Design review of a nanobody against an actinomycete PqqD family chaperone

The target, a lasso peptide biosynthesis PqqD family chaperone from Actinomycetes, or possibly one domain of it: MIVRLRSTVTIADTEDGVVLLDRRTGRYFQLNVTGSQILRTLLDGSTIDAAVTALTASHGIGQDRARADVGKLIDRLSRARLVAVS

The starting nanobody: QVQLVETGGGLVQAGGSLRLSCAASGNTSRIYAMGWFRQAPGKQRELVAAIIGKRVLAYADSVKGRFTISRDNTKGSVYLQMNSLKPEDTAVYYCAAALSRREEGELNYWGRGTQVTVSS

Computed backbone of the complex, before any changes:
């Protein structure tokens, strides 16, 4: 699975994470520190498994729960048309 | 509800400058993000610039270095300083706002627009 920003989407840093903004639609999605870390890991070309492993290490939660959280984030960003998944 | 009113449009020669203002009224305490869109005849609307608080989120590539967005959060106003104007900047300019902070949102509250015409 490869996750990419859509071509019209910009990332902007905030104090507590990042904002994704689609310059075509004005649609945006805010990510806290954890969500921004997950997204940047995926955008760097890391696998879903690597992102899940990083989340379990930093939050002390089970791998099944971490995988669900990563999947939900990807789904929400894809449904908002801010990322593309292939 | 929020109402947005743009001012400062007009006719200007290429190379000139204009400053657009957008005044917000109504429930302005809920305004989270603001920005400017433009639409030229026969073209799709495009985002020109957007800002949250005092942090600029984006500029369109075509206006980088020429336009500056700024905001007065205490008044719910946003401004667009437009320098080195070109004929291709001719469009209706719309102020837009997003009202509440949520994980997902959209700049979907719109003013009526102000015409900017840049003559050669």
């Amino acid at each position: 699975m490869i996750v990419r920003l859509r071509s019209t989407v910009t990332i902007a840093d905030t104090e507590d994470g990042v904002v994704l903004l689609d310059r075509r639609t004005g649609r945006y999605f805010q990510l806290n520190v954890t969500g921004s870390q997950i997204l940047r890991t995926l955008l760097d070309g890391s696998t879903i498994d690597a992102a899940v492993t990083a989340l379990t290490a930093s939050h002390g939660i089970g791998q099944d729960r971490a995988r669900a959280d990563v999947g939900k984030l990807i789904d929400r960003l894809s449904r908002a048309r801010l990322v593309a998944v292939s | 509800q929020v109402q947005l009113v743009e001012t400062g449009g007009g006719l200007v020669q290429a190379g000139g400058s204009l400053r657009l203002s957008c005044a917000a009224s109504g429930n302005t305490s809920r305004i989270y993000a603001m920005g400017w869109f433009r639409q030229a005849p026969g073209k799709q609307r495009e985002l020109v610039a957007a800002i949250i608080g005092k942090r600029v989120l984006a500029y369109a590539d075509s206006v980088k270095g020429r336009f500056t967005i700024s905001r007065d959060n205490t008044k719910g106003s946003v401004y667009l300083q437009m320098n080195s104007l070109k004929p291709e900047d001719t469009a209706v300019y719309y102020c837009a706002a997003a009202l509440s902070r949520r994980e997902e949102g959209e700049l979907n509250y719109w003013g009526r627009g102000t015409q900017v015409t840049v003559s050669s």

The site centers on a target strand running from Gly26 to Gln30, which the nanobody's CDR3 follows through backbone hydrogen bonds. Around it lie the target's strand residues Asp13, Val19 and Leu21, loop residues Thr14 and Arg23, and Arg76 on a helix. CDR1, CDR2 and the framework also make contact. Numbering is sequential along each chain and follows no antibody scheme.

All structures and mutation effects here come from computational prediction, and none is measured. Each variant is built on and compared with the baseline, the best design up to that point. Mutations are always in the nanobody.

Variant 1. Tryptophan goes in place of Glu106, a CDR3 residue that packs against the target's Arg27. The mutation is predicted to destabilize the complex. No reliable binding pose emerges, so the contacts offer no explanation, though the large ring may be hard to fit beside the target strand.

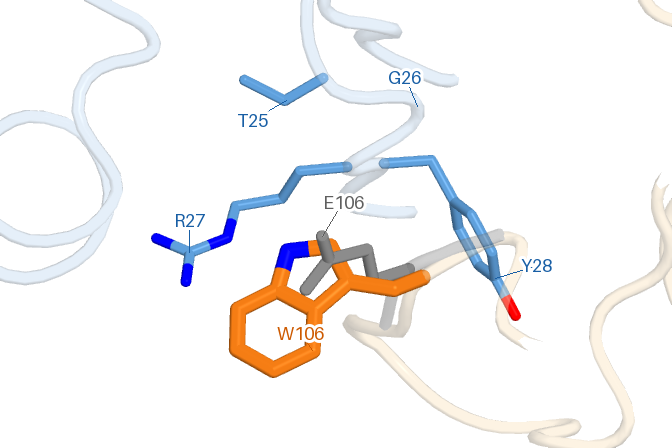
Tryptophan in place of Glu106 near the target's Thr25 to Tyr28, with the old side chain gray, the new one orange and target residues blue. The close-ups each come from a single predicted structure, whose polar contacts are dashed; a bond that most other predictions lack is treated as absent in the text.

Variant 2. Aspartate in place of Glu104 shortens a CDR3 side chain that rests on the target's Phe29. Predicted affinity is essentially unchanged, and the baseline stands. Aspartate still meets Phe29, which suggests that this contact does not need the extra length.

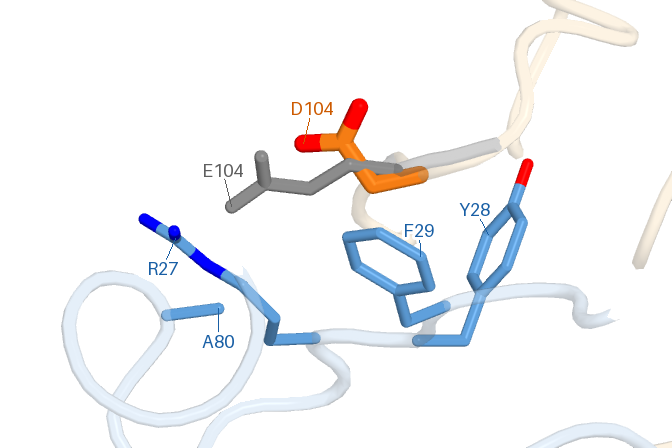
Aspartate in place of Glu104, with the target's Arg27, Tyr28, Phe29 and Ala80.

Variant 3. Aspartate is tried in place of Glu106, the residue lying against the target's Arg27. The result is a predicted loss, with no dependable pose to inspect. Since the charge is the same, reach may matter here, or aspartate's different backbone preferences may disturb the loop.

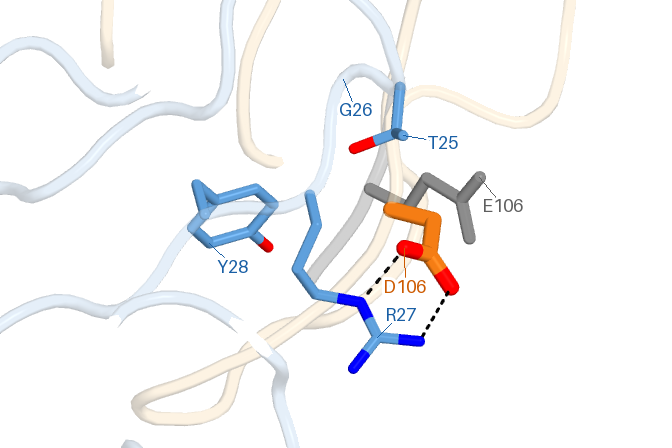
Aspartate in place of Glu106, with the target's Thr25, Gly26, Arg27 and Tyr28.

Variant 4. Two CDR3 mutations come together: isoleucine in place of Ala98 and tryptophan in place of Glu103. Ala98 packs against the target's Tyr28, while Glu103 touches Phe29, makes a backbone hydrogen bond with Gln30 and forms a salt bridge with Arg76. The modelled interface deteriorates sharply, and the pose becomes uncertain. Both mutations add bulk, so crowding is plausible, but neither can be singled out.

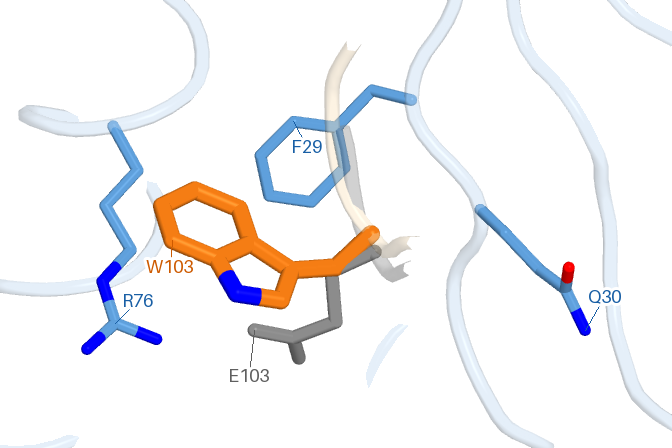
Tryptophan in place of Glu103, with the target's Phe29, Gln30 and Arg76.

Variant 5. Threonine goes in place of Leu107 in CDR3, which lies against the target's Gly26 and hydrogen bonds to it backbone to backbone. Predicted affinity is lower, and the nanobody cannot be placed with confidence. Glycine has no side chain, so covering it may take a longer, more hydrophobic partner than threonine.

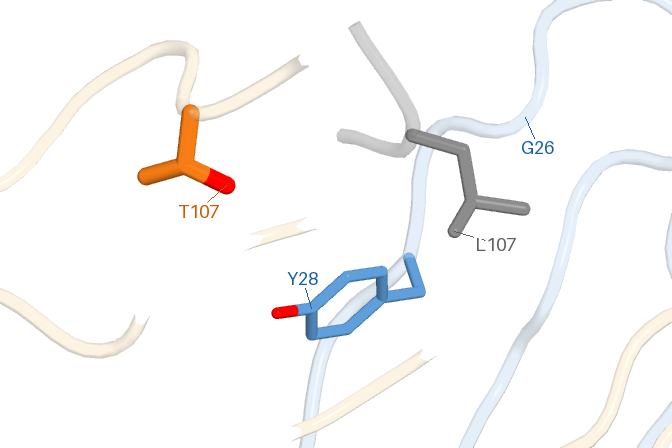
Threonine in place of Leu107, overlaid on the baseline pose, with the target's Gly26 and Tyr28.

Variant 6. Glutamine in place of Glu106 removes the charge from the side chain that packs against the target's Arg27. This is predicted to stabilize the complex, and Gln106 enters the baseline. It hydrogen bonds to the backbone of the target's Thr25 and packs against Gly26 and Arg27, while the nanobody's Glu104 gains a salt bridge with the target's Arg76. The likely advantage is an amide that keeps glutamate's reach and can also donate a hydrogen bond, a combination that neither aspartate nor tryptophan offers in so slim a side chain.

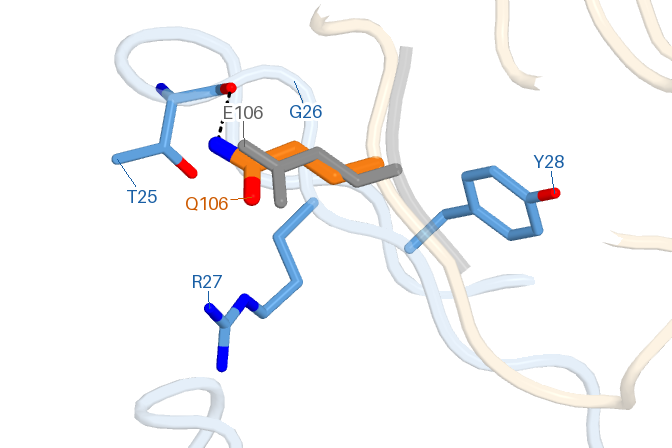
Glutamine in place of Glu106, with the target's Thr25, Gly26, Arg27 and Tyr28.

Variant 7. Phenylalanine goes in place of Glu103, which has a salt bridge with the target's Arg76 and a backbone hydrogen bond with Gln30. The modelled interface holds about level, and the mutation is not kept. The backbone bond survives and the salt bridge goes, so the main chain appears to matter more here than the charge.

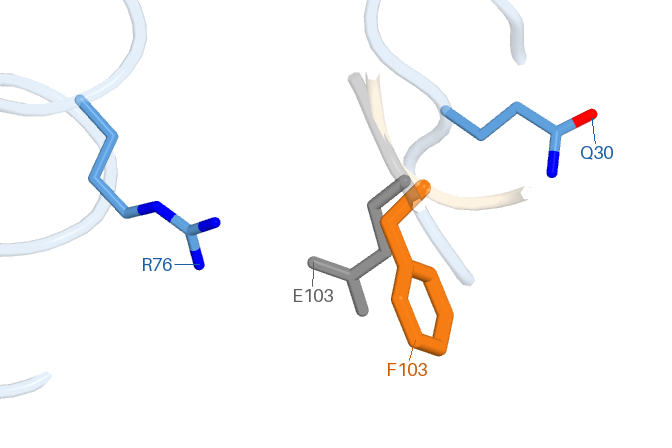
Phenylalanine in place of Glu103, with the target's Gln30 and Arg76.

Variant 8. Glycine in place of Leu107 removes the side chain from the residue that covers and hydrogen bonds to the target's Gly26. A large predicted loss follows. The pose shifts, Gly107 only grazes the target's Arg27, and the backbone bonds from the nanobody's Glu103 and Gly105 to the target's Gln30 and Tyr28 disappear. New contacts from the nanobody's Leu57 and Asn108 do not compensate. Together with the threonine result, this suggests that a substantial side chain at 107 holds CDR3 in register.

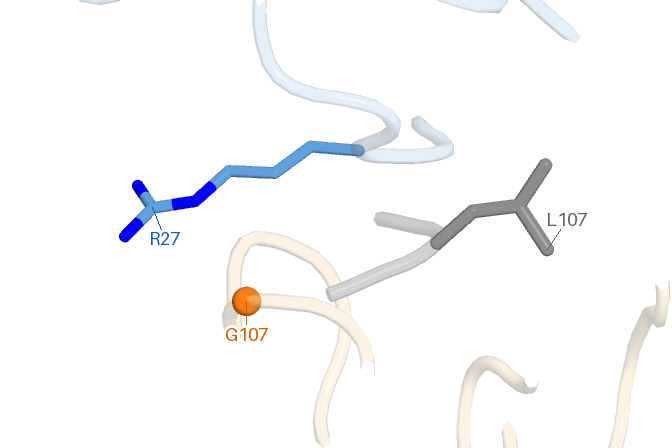
Glycine in place of Leu107 near the target's Arg27, with the baseline nanobody overlaid on the new pose.

Variant 9. This variant has isoleucine in place of Ala58 and methionine in place of Leu107. Ala58, in CDR2, only brushes the target's Thr10 and Leu21, and Leu107 packs and hydrogen bonds at Gly26. The modelled interface improves, and both mutations are carried forward. Ile58 packs against the target's Ala12 and Leu21, and Met107 keeps leucine's contacts. The nanobody's Phe37 and Val56 now reach the target's Gly26 and Thr14, respectively, while its Arg55 leaves Thr14 and its Leu57 leaves Leu21. Fuller hydrophobic packing is a plausible cause, but the credit cannot be divided between the mutations.

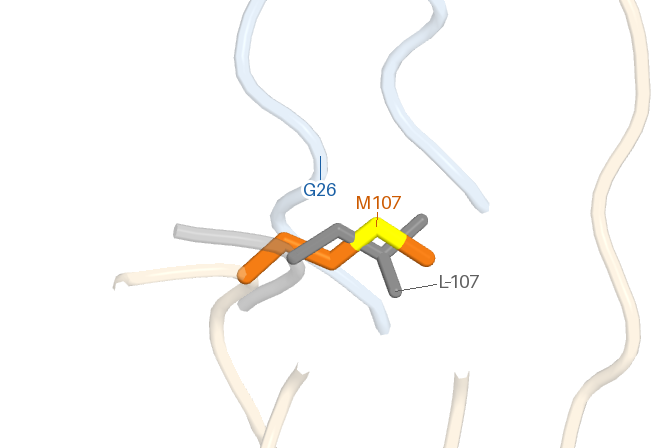
Methionine in place of Leu107, with the target's Gly26.

Variant 10. Isoleucine goes in place of Val56, a CDR2 residue touching the target's Thr14 and Val19. There is no clear predicted gain or loss, so valine stays. Isoleucine keeps the Thr14 contact but not the one with Val19, and its extra carbon seems to find nothing useful to fill.

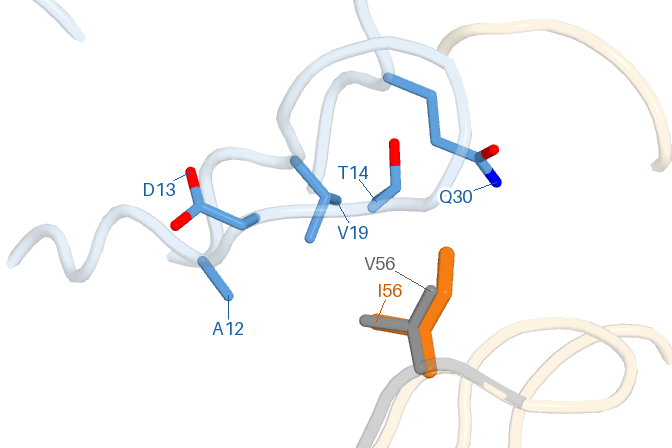
Isoleucine in place of Val56, with the target's Ala12, Asp13, Thr14, Val19 and Gln30.

Variant 11. Arginine in place of Tyr32 is paired with tryptophan in place of Ile52. Tyr32, in CDR1, packs against the target's Tyr28 and Gln30 and hydrogen bonds to Gln30, and Ile52, in CDR2, also rests on Tyr28. The pair is predicted to destabilize the complex. Arg32 hardly reaches Gln30, while Trp52 spreads over the target's Thr14, Val19, Tyr28 and Gln30. The nanobody's Leu57 and Ile58 gain contacts, but its Ala33, Gln44 and Leu47 each lose one. Either the missing hydrogen bond at 32 or displacement by the tryptophan could be responsible.

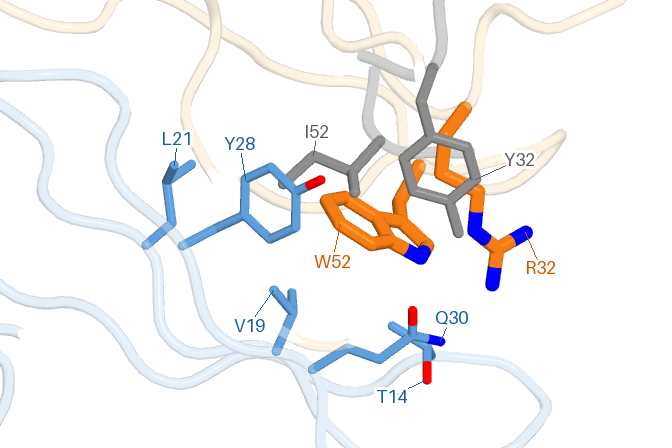
Tryptophan in place of Ile52 and arginine in place of Tyr32, with the target's Thr14, Val19, Leu21, Tyr28 and Gln30.

Variant 12. Isoleucine in place of Tyr32 changes only the residue that packs against the target's Tyr28 and hydrogen bonds to Gln30. The modelled interface deteriorates. Isoleucine makes only faint contact with Tyr28, probably because it is too short, and it has no polar group to offer Gln30.

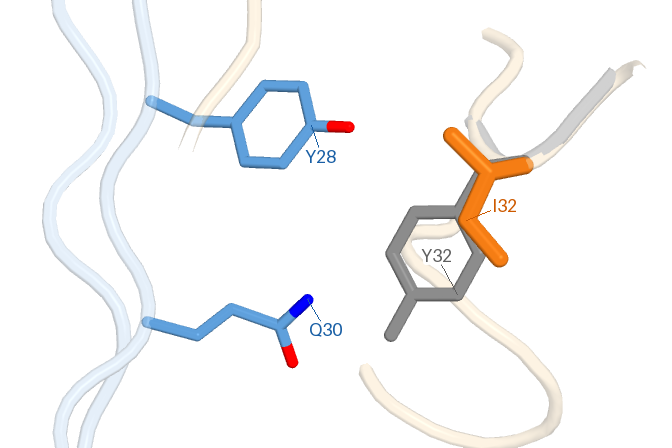
Isoleucine in place of Tyr32, with the target's Tyr28 and Gln30.

Variant 13. Lysine goes in place of Arg55, a CDR2 residue that in this baseline forms a salt bridge with the target's Glu15. Predicted affinity stays about the same, and arginine is retained. Lysine makes the same bridge, so either positive side chain appears to serve.

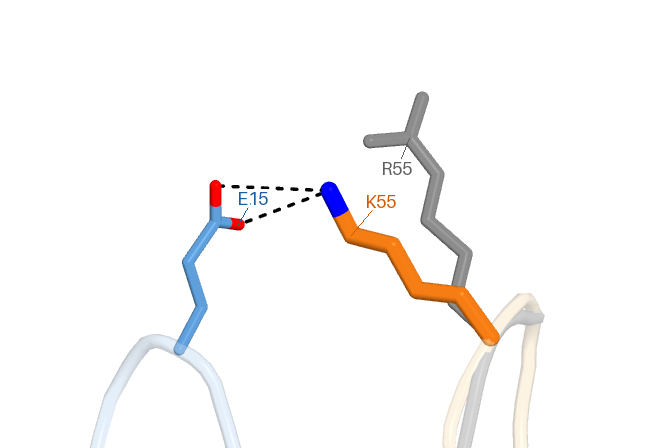
Lysine in place of Arg55, with the target's Glu15.

Variant 14. Glutamate is tried in place of Tyr32, whose partners are the target's Tyr28 and Gln30. Predicted affinity is higher, and Glu32 joins the baseline. It hydrogen bonds to both Tyr28 and Gln30 and still packs against Tyr28. The position seems to reward a hydrogen bond acceptor with enough reach, which tyrosine and glutamate provide and isoleucine and arginine do not.

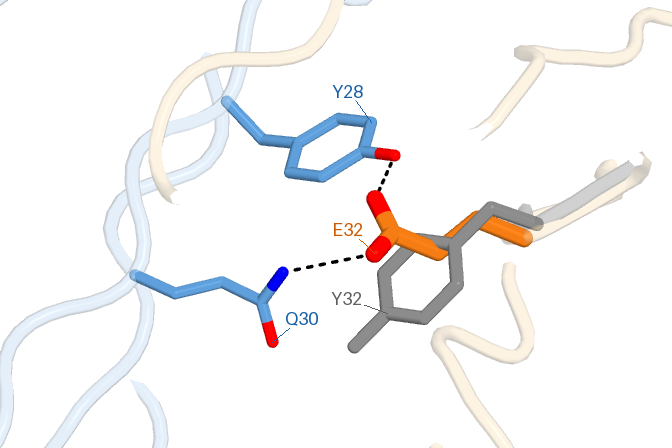
Glutamate in place of Tyr32, with the target's Tyr28 and Gln30.

Variant 15. Tryptophan goes in place of Ser100, a CDR3 residue with no consistent target contact. The predicted stability of the complex barely moves, and serine stays. Tryptophan finds no lasting partner either, presumably because this part of the loop sits clear of the target.

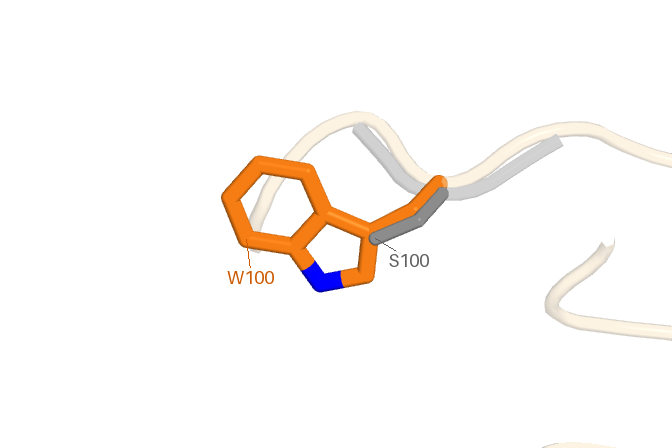
Tryptophan in place of Ser100, with no target residue close enough to be drawn.

Variant 16. Asparagine in place of Ala50 enlarges a CDR2 residue that lightly touches the target's Leu21. Predicted affinity is much lower. Asn50 packs against Leu21, and the salt bridge between the nanobody's Glu104 and the target's Arg76 is lost. The added contact probably forces a larger, polar group against a hydrophobic side chain in a tight space.

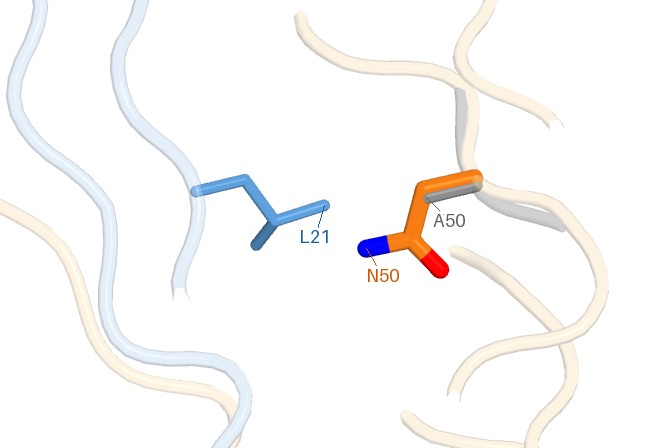
Asparagine in place of Ala50, with the target's Leu21.

Variant 17. Leucine goes in place of Glu104, which packs against the target's Phe29 and forms a salt bridge with Arg76. The modelled interface is about as good as before, and the baseline is unchanged. Leucine gives up the bridge and packs against Arg27 and Phe29. As with aspartate, the Phe29 contact persists, and the charge appears dispensable.

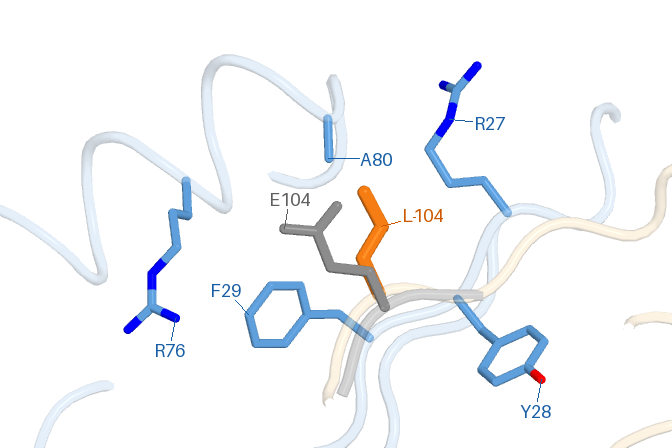
Leucine in place of Glu104, with the target's Arg27, Tyr28, Phe29, Arg76 and Ala80.

Variant 18. Arginine is tried in place of Ala50, the small residue just touching the target's Leu21. It is predicted to destabilize the complex severely, and no trustworthy pose results. Taken with asparagine, this suggests that the position has little tolerance for larger polar side chains, although size and polarity cannot be separated.

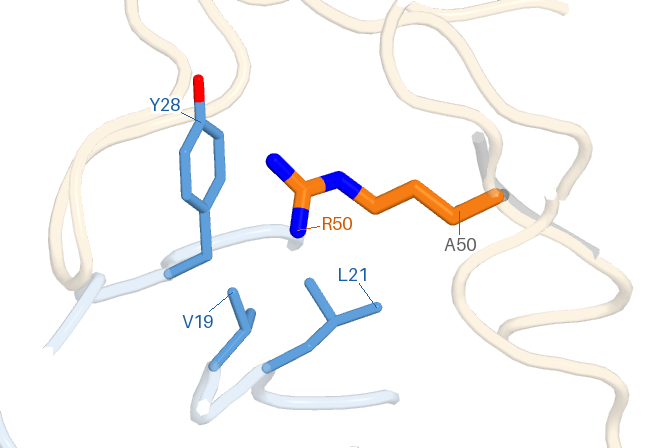
Arginine in place of Ala50, overlaid on the baseline pose, with the target's Val19, Leu21 and Tyr28.

The best design is variant 14, which carries Glu32, Ile58, Gln106 and Met107. It shows a large predicted gain over the start, with moderate confidence in the modelled interface.

Its sequence: QVQLVETGGGLVQAGGSLRLSCAASGNTSRIEAMGWFRQAPGKQRELVAAIIGKRVLIYADSVKGRFTISRDNTKGSVYLQMNSLKPEDTAVYYCAAALSRREEGQMNYWGRGTQVTVSS

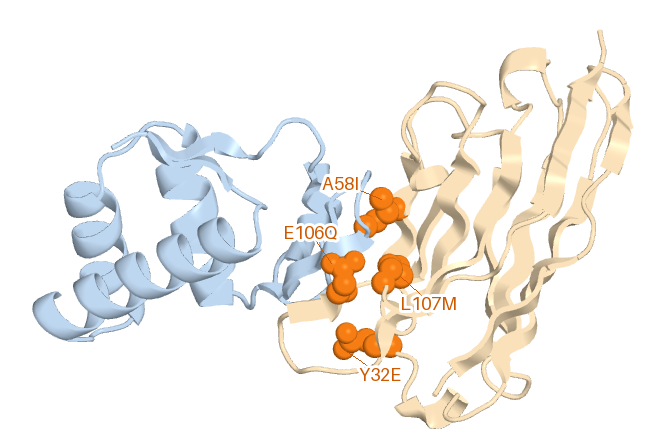
The final complex, with the target pale blue, the nanobody pale orange and the side chains that differ from the start as orange spheres.

For this target, the predictions favor a CDR3 that stays in register along the exposed strand, with backbone hydrogen bonds from nanobody positions 103, 105 and 107 to the target's Gln30, Tyr28 and Gly26. They favor leucine or methionine at 107 to cover Gly26, and glutamine at 106 to hydrogen bond with the Thr25 backbone and Arg27. At 32 they favor an acceptor, best of all glutamate among those tried, facing Tyr28 and Gln30.

The nanobody's Ala33, Ile52 and Ala98 also pack around the target's Tyr28, and its framework Leu47 meets Leu21 and Arg23. Ile58 suits the hydrophobic surface of the target's Ala12 and Leu21, though its predicted benefit is seen only together with Met107. Nanobody position 50 is best left as alanine. Positions 55, 56 and 100 tolerate the substitutions tried, and either salt bridge to the target's Arg76 can be given up singly with little predicted effect.

The predictions argue against larger polar residues at 50, glycine or threonine at 107, aspartate or tryptophan at 106, and isoleucine at 32. They also disfavor the pairings of Ile98 with Trp103 and Arg32 with Trp52, whose individual effects remain unknown.